# Changing a minibinder against odorant-binding protein 2b-like

The target is odorant-binding protein 2b-like, from Muroidea.

Target sequence: MSGIWYHKAIVNDLNITELRPMKIQKFPLVVRALQKGNMEVTLTFLHNGECVQLEFLMEKIEKPGLYKAVWDTLLTYIYELPVLDHYVFYSECKLIDGKFYVAELIGKDLNENRQALEEFKKFIQLKGFPPENIIVPEQREMCVPKVHNAAPQNCKSQANSVSNA

Starting binder: DDDDDKEKLKKFLKKIVKQLLKKVKKHPDKEDDKEKIRQMLVFAIWLIKNFGDDGGFDDIIDLLLKIIKSL

This is the structural model for those sequences.
């Protein structure tokens, strides 16, 4: 699963009146395969107009397609759909006096795939989600932070990054 | 009102973050725990971005990023 992936559809069951998001923007998901079947997931977002990237470790569990993070707070089940290069990331979050779930349709390309969306609808209906709750996020172009861990020694002797805030 | 709804969501997200931090405090202070705390805070940011953020949560994200940097 290493590479760049796109969020094609999202549904959640956070049943809080008036708190449902009206609009979601998503940057591409970057997955890096690690040893022992683990994977590193990079979260990309804008904050104060600047690109931020944060890494997130998913630890493989002995069951097929099952990962955990943050002790046992997050369990993510990765289901392969009968549509090439499409998966469902089904996450169970144990946060408050209960659990809530997020289902995400993840695909390798930006193009709309109606077959994948129909398979996603079937999946979430089996999990008890109404298909009308599906959110199709606005896909953002990937960005990189200005500040790099390995800044070149001699290339930016006068690099004034504040001049372009 | 939209402003009232944003404040309710903000309070809810702050409650979630407090719950995450309480789970971390139950596993007191090993150096390995600092990385788990960081991942918890990154997870909290993921939640905000999953439920929609039109800039109303910048204060919370600032706080989370500052804590992440301090670890």
């Amino acid at each position: 699963m290493s590479g760049i992936w796109y969020h094609k559809a999202i549904v959640n069951d956070l049943n809080i009146t008036e708190l449902r998001p009206m609009k979601i923007q998503k940057f591409p998901l970057v997955v890096r395969a690690l040893q022992k079947g683990n994977m590193e997931v990079t979260l990309t977002f804008l904050h104060n107009g600047e690109c931020v990237q944060l890494e997130f470790l998913m630890e493989k569990i002995e069951k097929p397609g099952l990962y955990k993070a943050v002790w046992d707070t997050l369990l993510t089940y990765i289901y392969e759909l009968p549509v090439l290069d499409h998966y469902v990331f089904y996450s169970e979050c144990k946060l408050i006096d209960g659990k809530f779930y997020v289902a995400e349709l993840i695909g390798k390309d930006l193009n709309e795939n109606r077959q994948a969306l129909e398979e996603f609808k079937k999946f979430i209906q089996l999990k008890g989600f109404p298909p009308e709750n599906i959110i199709v996020p606005e896909q953002r172009e990937m960005c990189v932070p200005k500040v790099h861990n390995a800044a070149p020694q001699n290339c930016k002797s006068q690099a004034n990054s504040v001049s372009n805030a | 009102d939209d402003d009232d709804d944003k404040e309710k969501l903000k309070k809810f997200l702050k409650k979630i973050v407090k719950q995450l931090l309480k789970k971390v405090k139950k596993h007191p202070d090993k150096e390995d725990d600092k990385e788990k705390i960081r991942q918890m805070l990154v997870f909290a940011i993921w939640l905000i971005k999953n439920f929609g953020d039109d800039g109303g949560f910048d204060d919370i994200i600032d706080l989370l990023l500052k804590i992440i940097k301090s670890l």

All structures and effects on binding here are computed predictions, not measurements.

## Round 1: I16A+V42T

Binder Ile16 touches target Leu95, and binder Val42 rests against target Leu54 and Phe56. What happens when one shrinks and the other turns polar?

Prediction: The design ranks about the same, and the baseline stays. Ala16 and Thr42 keep those contacts, threonine perhaps because it shares valine's branched shape.

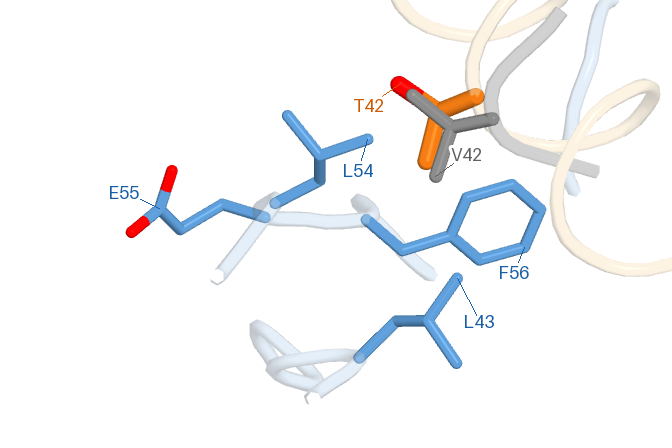
V42T near target Leu54 and Phe56, with the old side chain gray, the new one orange and target residues blue. Each close-up shows one of several predicted models, with close polar atoms joined by dashes; the text goes by what most predictions agree on, which may be fewer bonds.

## Round 2: D62E+L65R

On helix 3, binder Asp62 hydrogen-bonds to target His47, which binder Leu65 also touches. How do longer, charged replacements fare?

Prediction: Predicted affinity falls, so neither is kept. Glu62 retains the bond, and Arg65 reaches target His47 and Val52. A charge may suit this greasy spot less than leucine does.

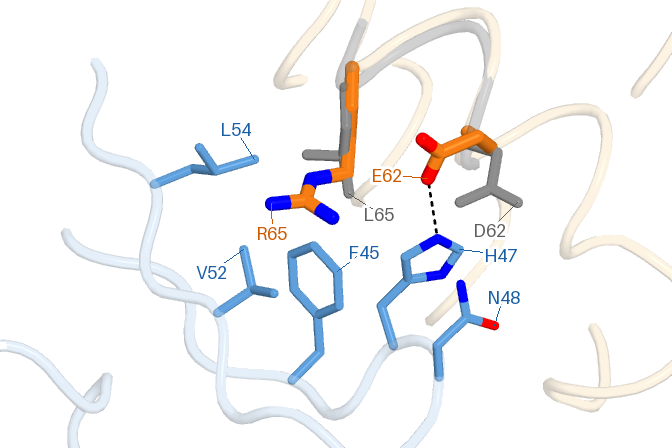
L65R and D62E near target His47 and Val52.

## Round 3: K8R+F43L+F51I

Binder Lys8 grazes target Leu19. On helix 2, Phe43 meets target Phe56, Thr73, Leu74 and Cys93, while Phe51 meets target Asn12, Leu14 and Phe100. What follows when Lys8 becomes arginine and both rings go?

Prediction: The design ranks better and becomes the baseline. Leu43 keeps target Thr73, Leu74 and Cys93, Ile51 keeps target Leu14, and Arg8 has no lasting contact. Smaller hydrophobic side chains may seat the helix more easily, though no change is isolated.

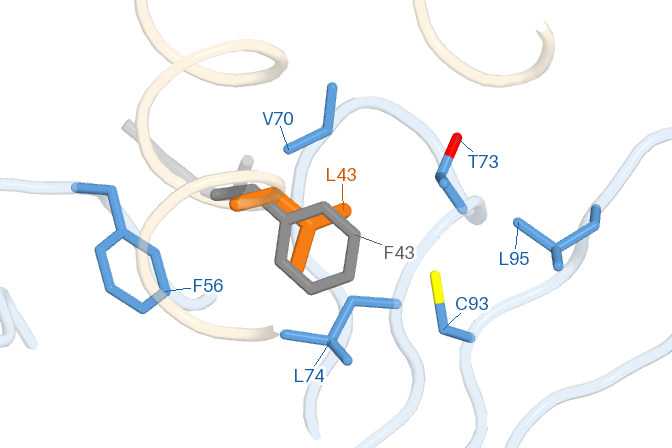
F43L among target Phe56, Thr73, Leu74 and Cys93.

## Round 4: K49L+G52A+F57L

Binder Lys49 lies against target Phe45, loop residue Gly52 brushes target Met22, Lys23 and Ile24, and binder Phe57 has no regular partner. Do these replacements matter?

Prediction: The predicted effect is roughly neutral, and the baseline stands. Leu49 adds target Leu43, Ala52 settles against target Met22, and Leu57 stays off the target. The extra contact brings no evident gain.

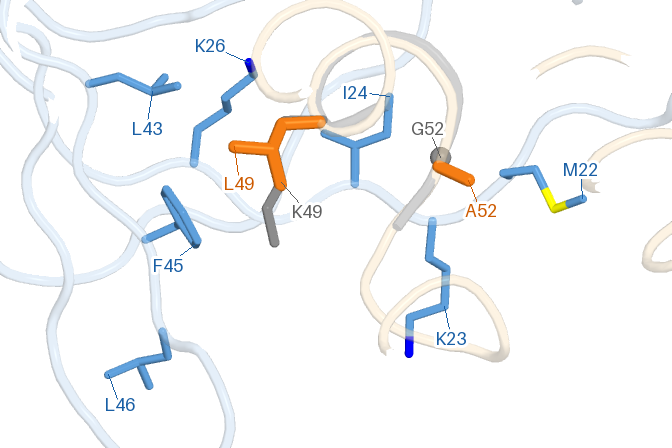
K49L and G52A near target Met22, Leu43 and Phe45.

## Round 5: K23W+D54Q+I61H

Binder Lys23 touches target Thr73, Asp54 has no stable contact, and Ile61 leans on target His47. What do tryptophan, glutamine and histidine do here?

Prediction: The design is expected to be a much weaker binder and is dropped. His61 still meets target His47 and Gln54 finds target Met22, but Trp23 has no partner, and helix 1 loses its bonds to target Asp97. The bulky tryptophan may unsettle that helix.

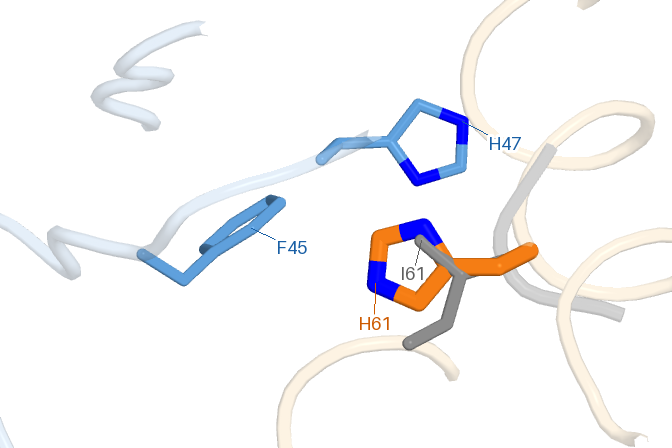
I61H beside target Phe45 and His47.

## Round 6: D2Q+L43F+W46L

Binder Asp2 forms a salt bridge with target Arg20. Leu43 touches target Thr73, Leu74 and Cys93, and Trp46 touches target Leu43, Ser91 and Val102. What if Asp2 loses its charge and the aromatic bulk moves from 46 to 43?

Prediction: The variant ranks worse and is not kept. Gln2 touches target Arg20 without the bridge, Phe43 trades target Thr73 for Phe56, and binder Leu46 reaches only target Leu43. Leucine may underfill that site, though any of the changes could contribute.

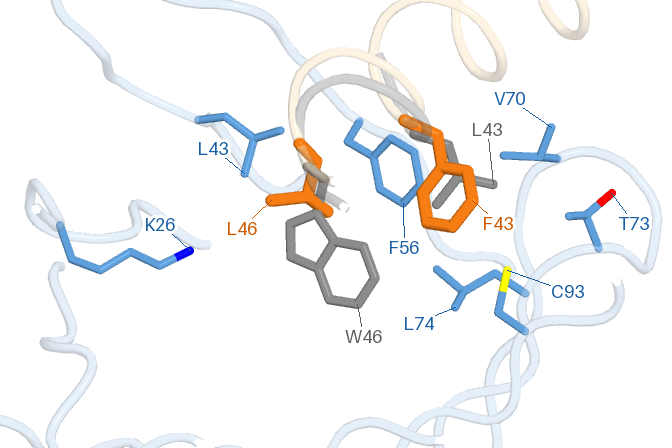
L43F and W46L near target Leu43, Phe56, Leu74 and Cys93.

## Round 7: L47I+K49L

Binder Leu47 contacts target Phe100, and Lys49 contacts target Phe45. How do branched hydrophobic replacements compare?

Prediction: Predicted affinity holds about level, leaving the baseline in place. Both keep their partners. Lysine's carbon chain probably already supplies what leucine offers target Phe45.

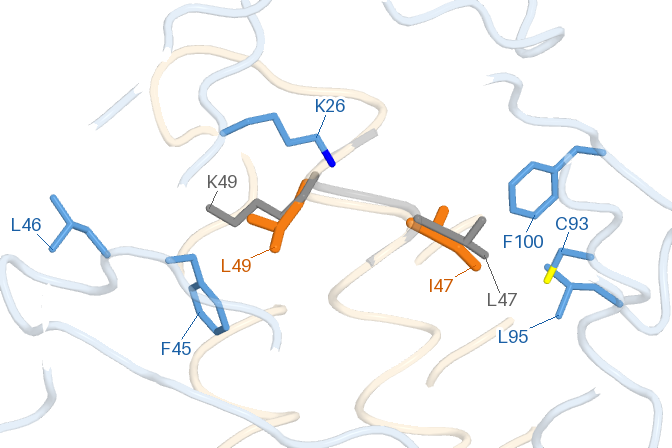
K49L and L47I near target Phe45 and Phe100.

## Round 8: D5N+L43K+D58E

Binder Asp5 touches target Leu19, Leu43 sits against target Thr73, Leu74 and Cys93, and Asp58 skims target His47. What comes of changes that include a positive charge at 43?

Prediction: The design is predicted to bind more weakly and is set aside. The pose shifts, with Lys43 leaving target Cys93 and bonding to the backbone of target Leu57. Asn5 moves to target Leu14, and Glu58 stays marginal. Accommodating a charge in a hydrophobic patch plausibly drives the shift.

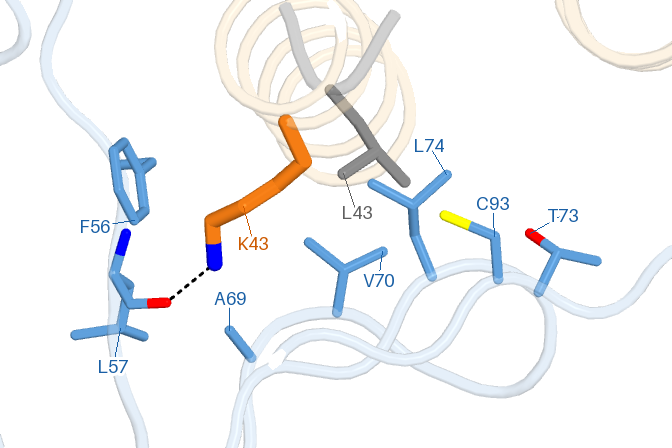
L43K near target Phe56, Leu57, Val70 and Leu74.

## Round 9: Q19T+K23M+G55P

Binder Gln19 touches target Ile96 and hydrogen-bonds to Asp97, Lys23 touches target Thr73, and Gly55 in helix 3 has no target partner. What is the effect of threonine, methionine and proline?

Prediction: Predicted affinity rises, making this the new baseline. Thr19 meets target Leu95 and bonds to the Ile96 backbone, while Met23 lies against target Trp71, a natural partner for a flexible, nonpolar chain. Pro55 makes no contact but may stiffen the start of its helix. The credit cannot be divided.

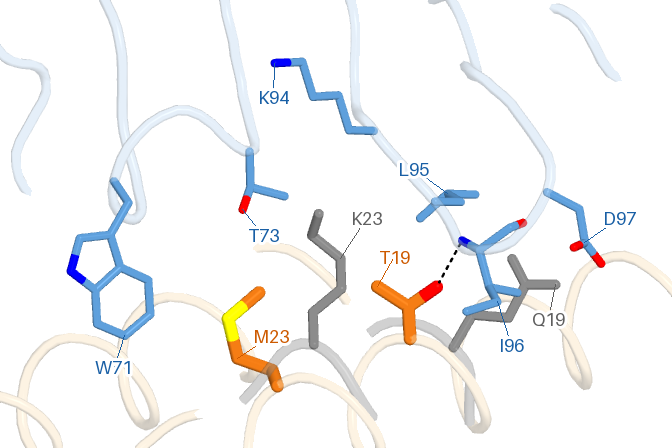
Q19T and K23M near target Trp71, Leu95 and Ile96.

## Round 10: D62F+S70Y+L71V

Binder Asp62 hydrogen-bonds to target His47, while Ser70 and Leu71 make no consistent contact. How does the design respond to new rings and a terminal valine?

Prediction: The predicted effect is negative, and the baseline stays. None of the new residues holds on to the target. Phenylalanine cannot make the bond to target His47, a likely cost.

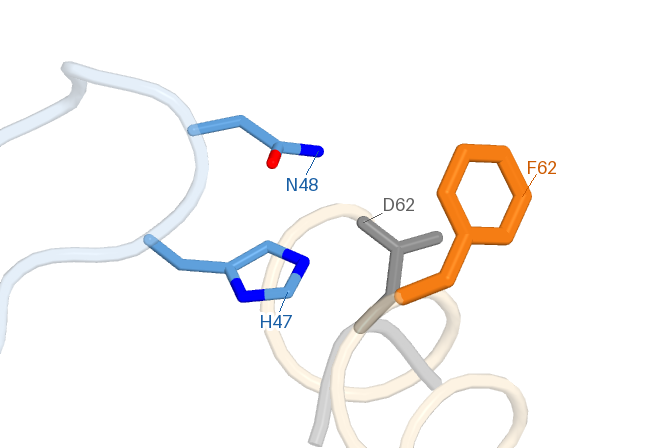
D62F near target His47 and Asn48.

## Round 11: D5K+G52A

Binder Asp5 lies along target Ile16, Glu18 and Leu19, bonding to the backbone of Thr17 and Glu18. Binder Gly52 brushes target Met22, Lys23 and Ile24. What does a charge reversal do, paired with an added methyl?

Prediction: The design ranks worse and is discarded. Lys5 keeps target Glu18 and Leu19 but loses Ile16 and Thr17, and Ala52 makes only glancing contact. Since G52A appeared in neutral round 4, D5K is the likelier cause.

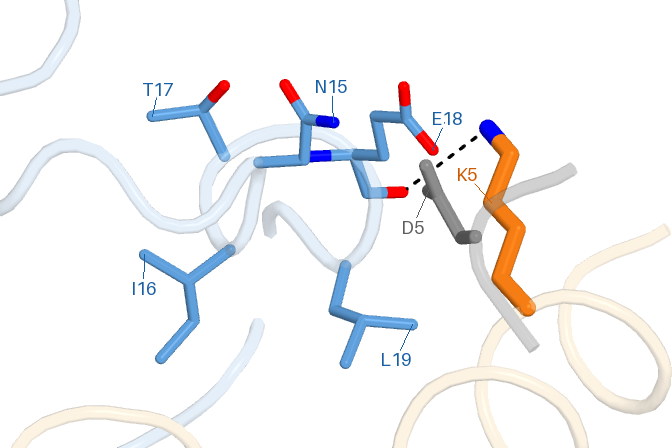
D5K beside target Ile16, Thr17, Glu18 and Leu19.

## Round 12: K36V+M40F+N50W

Binder Lys36 forms a salt bridge with target Glu59 and touches Trp71. Met40 meets target Val70 and Thr73, and Asn50 bonds to target Asn12 and Lys26 and touches Val102. How does a more hydrophobic helix 2 fare?

Prediction: A weaker binder is expected, so the baseline holds. Val36 loses the bridge, Phe40 keeps the same partners, and Trp50 swaps target Lys26 for Glu104. Binder Trp46 leaves target Ser91 and Val102, perhaps crowded out.

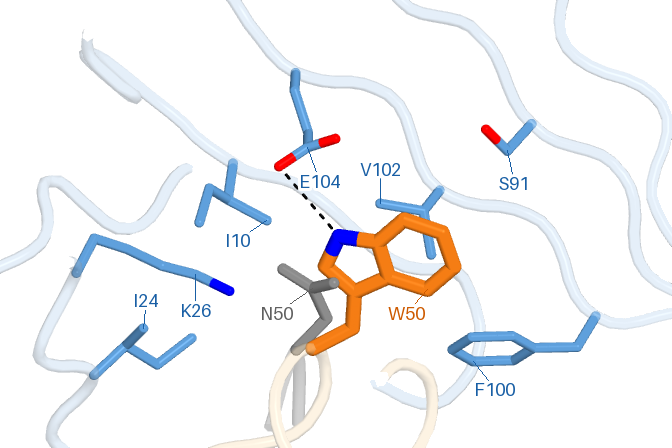
N50W near target Lys26, Val102 and Glu104.

## Round 13: H27W+I51F+L71Y

Binder His27 touches target Trp71, Ile51 touches target Asn12, Leu14 and Phe100, and binder Leu71 has no partner. What happens with larger aromatics at all three?

Prediction: Predicted affinity drops, and the changes are left behind. Trp27 and Tyr71 have no stable contact, and Phe51 retains only target Leu14. Together with round 3, this hints that isoleucine fits position 51 better.

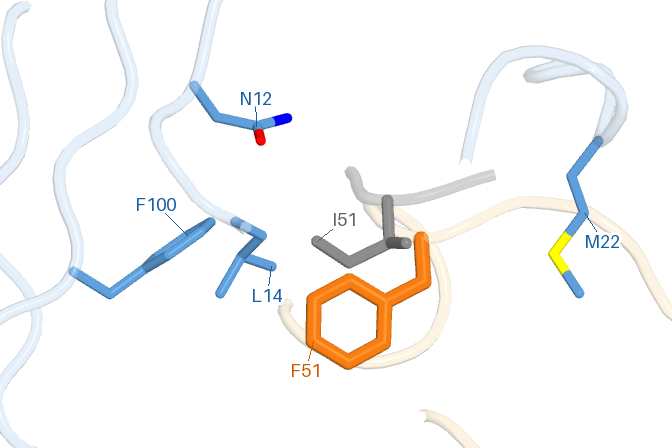
I51F near target Asn12, Leu14 and Phe100.

## Round 14: F12I+H27F+D53W

Binder Phe12 touches target Leu14 and Phe100, and His27 touches target Trp71. Loop residue Asp53 lies along target Lys23 and Ile24, bonding to the backbone of Lys23 and Gln25. What does rearranging the aromatics do?

Prediction: The design ranks far worse and is dropped. Phe27 keeps target Trp71, but Ile12 loses target Phe100, and Trp53 merely grazes target Arg20. The bridge to target Glu59 also goes. Losing the loop's hydrogen bonds probably loosens the wider interface.

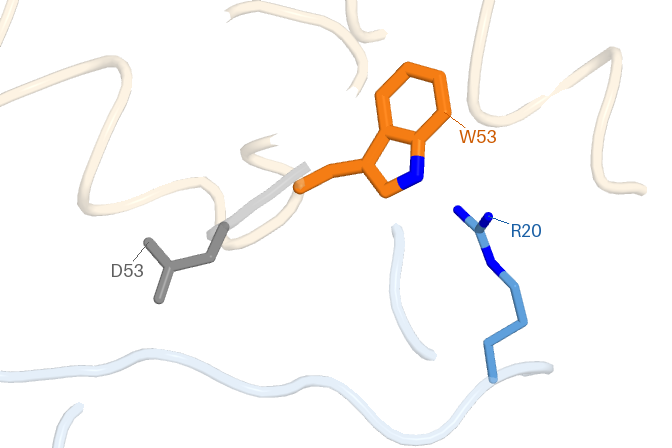
D53W near target Arg20, with the old binder laid onto the new pose.

## Round 15: F12R+L43D+I45V

Binder Phe12 touches target Leu14 and Phe100, Leu43 touches target Val70, Leu74 and Cys93, and Ile45 touches target Phe45. What follows from two new charges and a shorter side chain?

Prediction: Predicted affinity falls sharply, and the baseline stays. Arg12 abandons its partners for the backbone of target Asp97, Asp43 keeps only target Leu74, and Val45 adds target Leu54. Charges at hydrophobic sites are the probable problem.

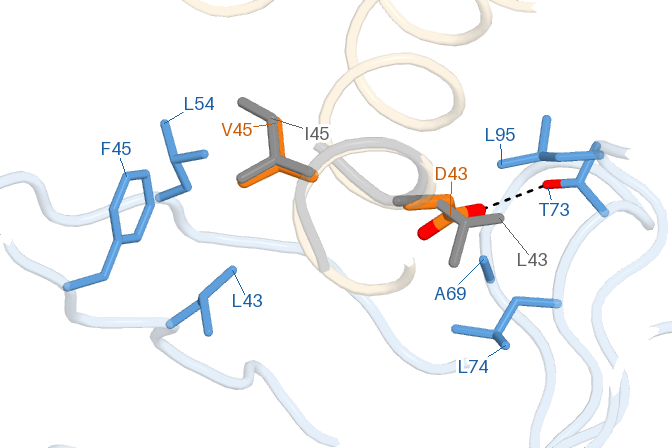
L43D and I45V near target Phe45, Leu54 and Leu74.

## Round 16: K18R+D62N+K69R

Binder Lys18 touches target Ile96, Asp62 bonds to target His47, and Lys69 has no firm contact. Do close chemical relatives make a difference?

Prediction: The design ranks about level and is not adopted. Arg18 adds a salt bridge to target Asp97, Asn62 bonds to target His47 and Asn48, and Arg69 skims target Glu50 and Val52. Position 62 apparently does not need a charge.

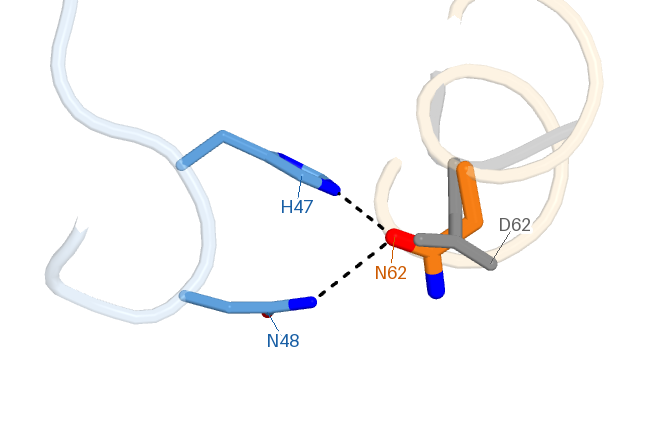
D62N beside target His47 and Asn48.

## Round 17: M40L+W46F

Binder Met40 touches target Val70 and Thr73, and Trp46 touches target Leu43, Ser91 and Val102. How do more compact hydrophobic residues compare?

Prediction: The design is predicted to bind more tightly and becomes the baseline. Leu40 keeps target Val70, and Phe46 meets target Leu43 and Glu104. The contacts alone do not explain the gain, but phenylalanine may offer a useful size between tryptophan and round 6's leucine.

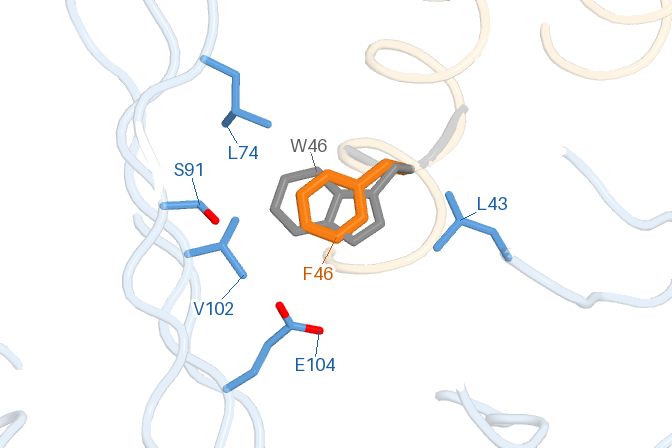
W46F near target Leu43, Val102 and Glu104.

## Round 18: D5K+L21F+K49L

Binder Asp5 touches target Ile16 and bonds to the Glu18 backbone, Leu21 has no target partner, and Lys49 touches target Phe45. What does this combination do?

Prediction: The predicted effect is strongly negative, so it is not kept. Lys5 touches only target Glu18, without the bond, Phe21 has no contact, and Leu49 adds target Leu43. K49L was tolerated earlier, pointing to D5K or to Phe21 disturbing the binder's own fold.

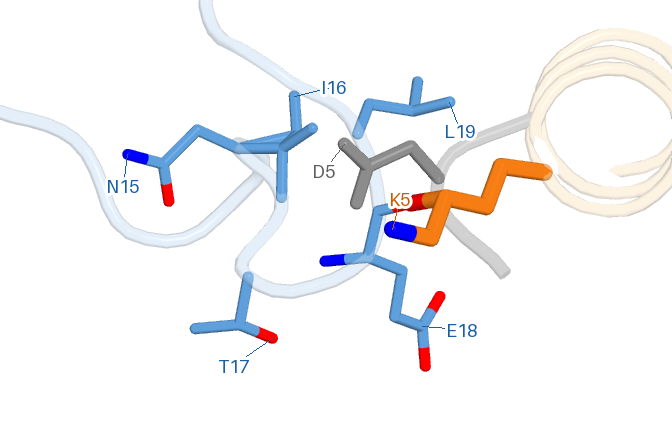
D5K near target Ile16 and Glu18.

## Round 19: L9V+I61F

Binder Leu9 rests on target Ile16, and Ile61 on target His47. What if the first shrinks and the second grows?

Prediction: The design ranks far worse, and the baseline stands. Both keep their partners, although helix 1 loses contacts with target Ile96. Local contacts do not explain so large a drop, but both rings tried at 61 occur in much poorer designs.

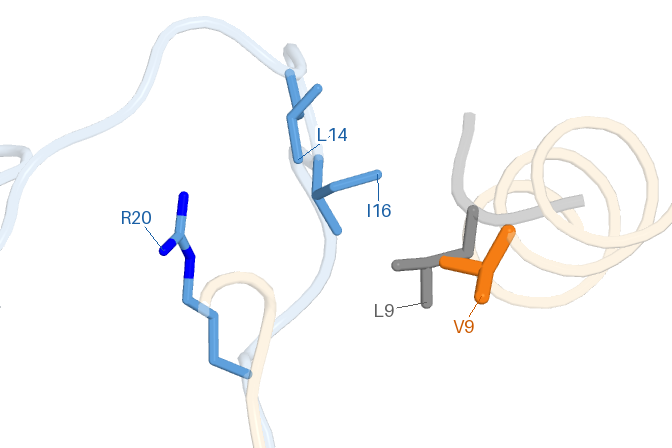
L9V near target Leu14, Ile16 and Arg20.

## The resulting design

The best design comes from round 17 and carries K8R+Q19T+K23M+M40L+F43L+W46F+F51I+G55P. It ranks far better than the start, with a confidently predicted interface.

Final binder: DDDDDKERLKKFLKKIVKTLLKMVKKHPDKEDDKEKIRQLLVLAIFLIKNIGDDPGFDDIIDLLLKIIKSL

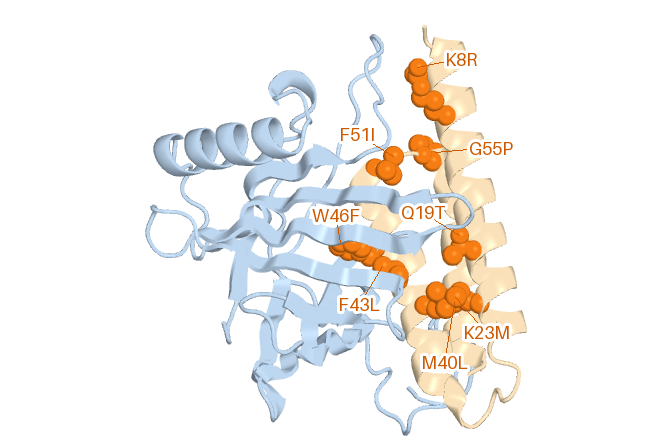
The whole final complex, with the target pale blue, the binder pale orange and side chains that differ from the start as orange spheres.

## What this target wants

Since changes came in groups, preferences at single positions are inferences. The predictions favor moderately sized hydrophobic side chains on binder helix 2: Leu40 against target Val70, Leu43 among target Phe56, Leu74 and Cys93, Phe46 against target Leu43, and Ile51 against target Leu14 and Phe100. Elsewhere they favor binder Phe12 beside target Leu14 and Phe100, Met23 on target Trp71, and aliphatic Ile61 and Leu65 around target His47.

They also favor well-placed polar groups: binder Asp5, Thr19 and Asp53 at the target's backbone, Lys36 opposite target Glu59, Asn50 at target Lys26, and aspartate or asparagine at 62 for target His47.

They disfavor charges at binder positions 12 and 43, lysine at 5, rings at 61 and 62, and tryptophan at 23, 27, 50 or 53. Extra bulk or extra contacts alone do not reliably raise predicted affinity.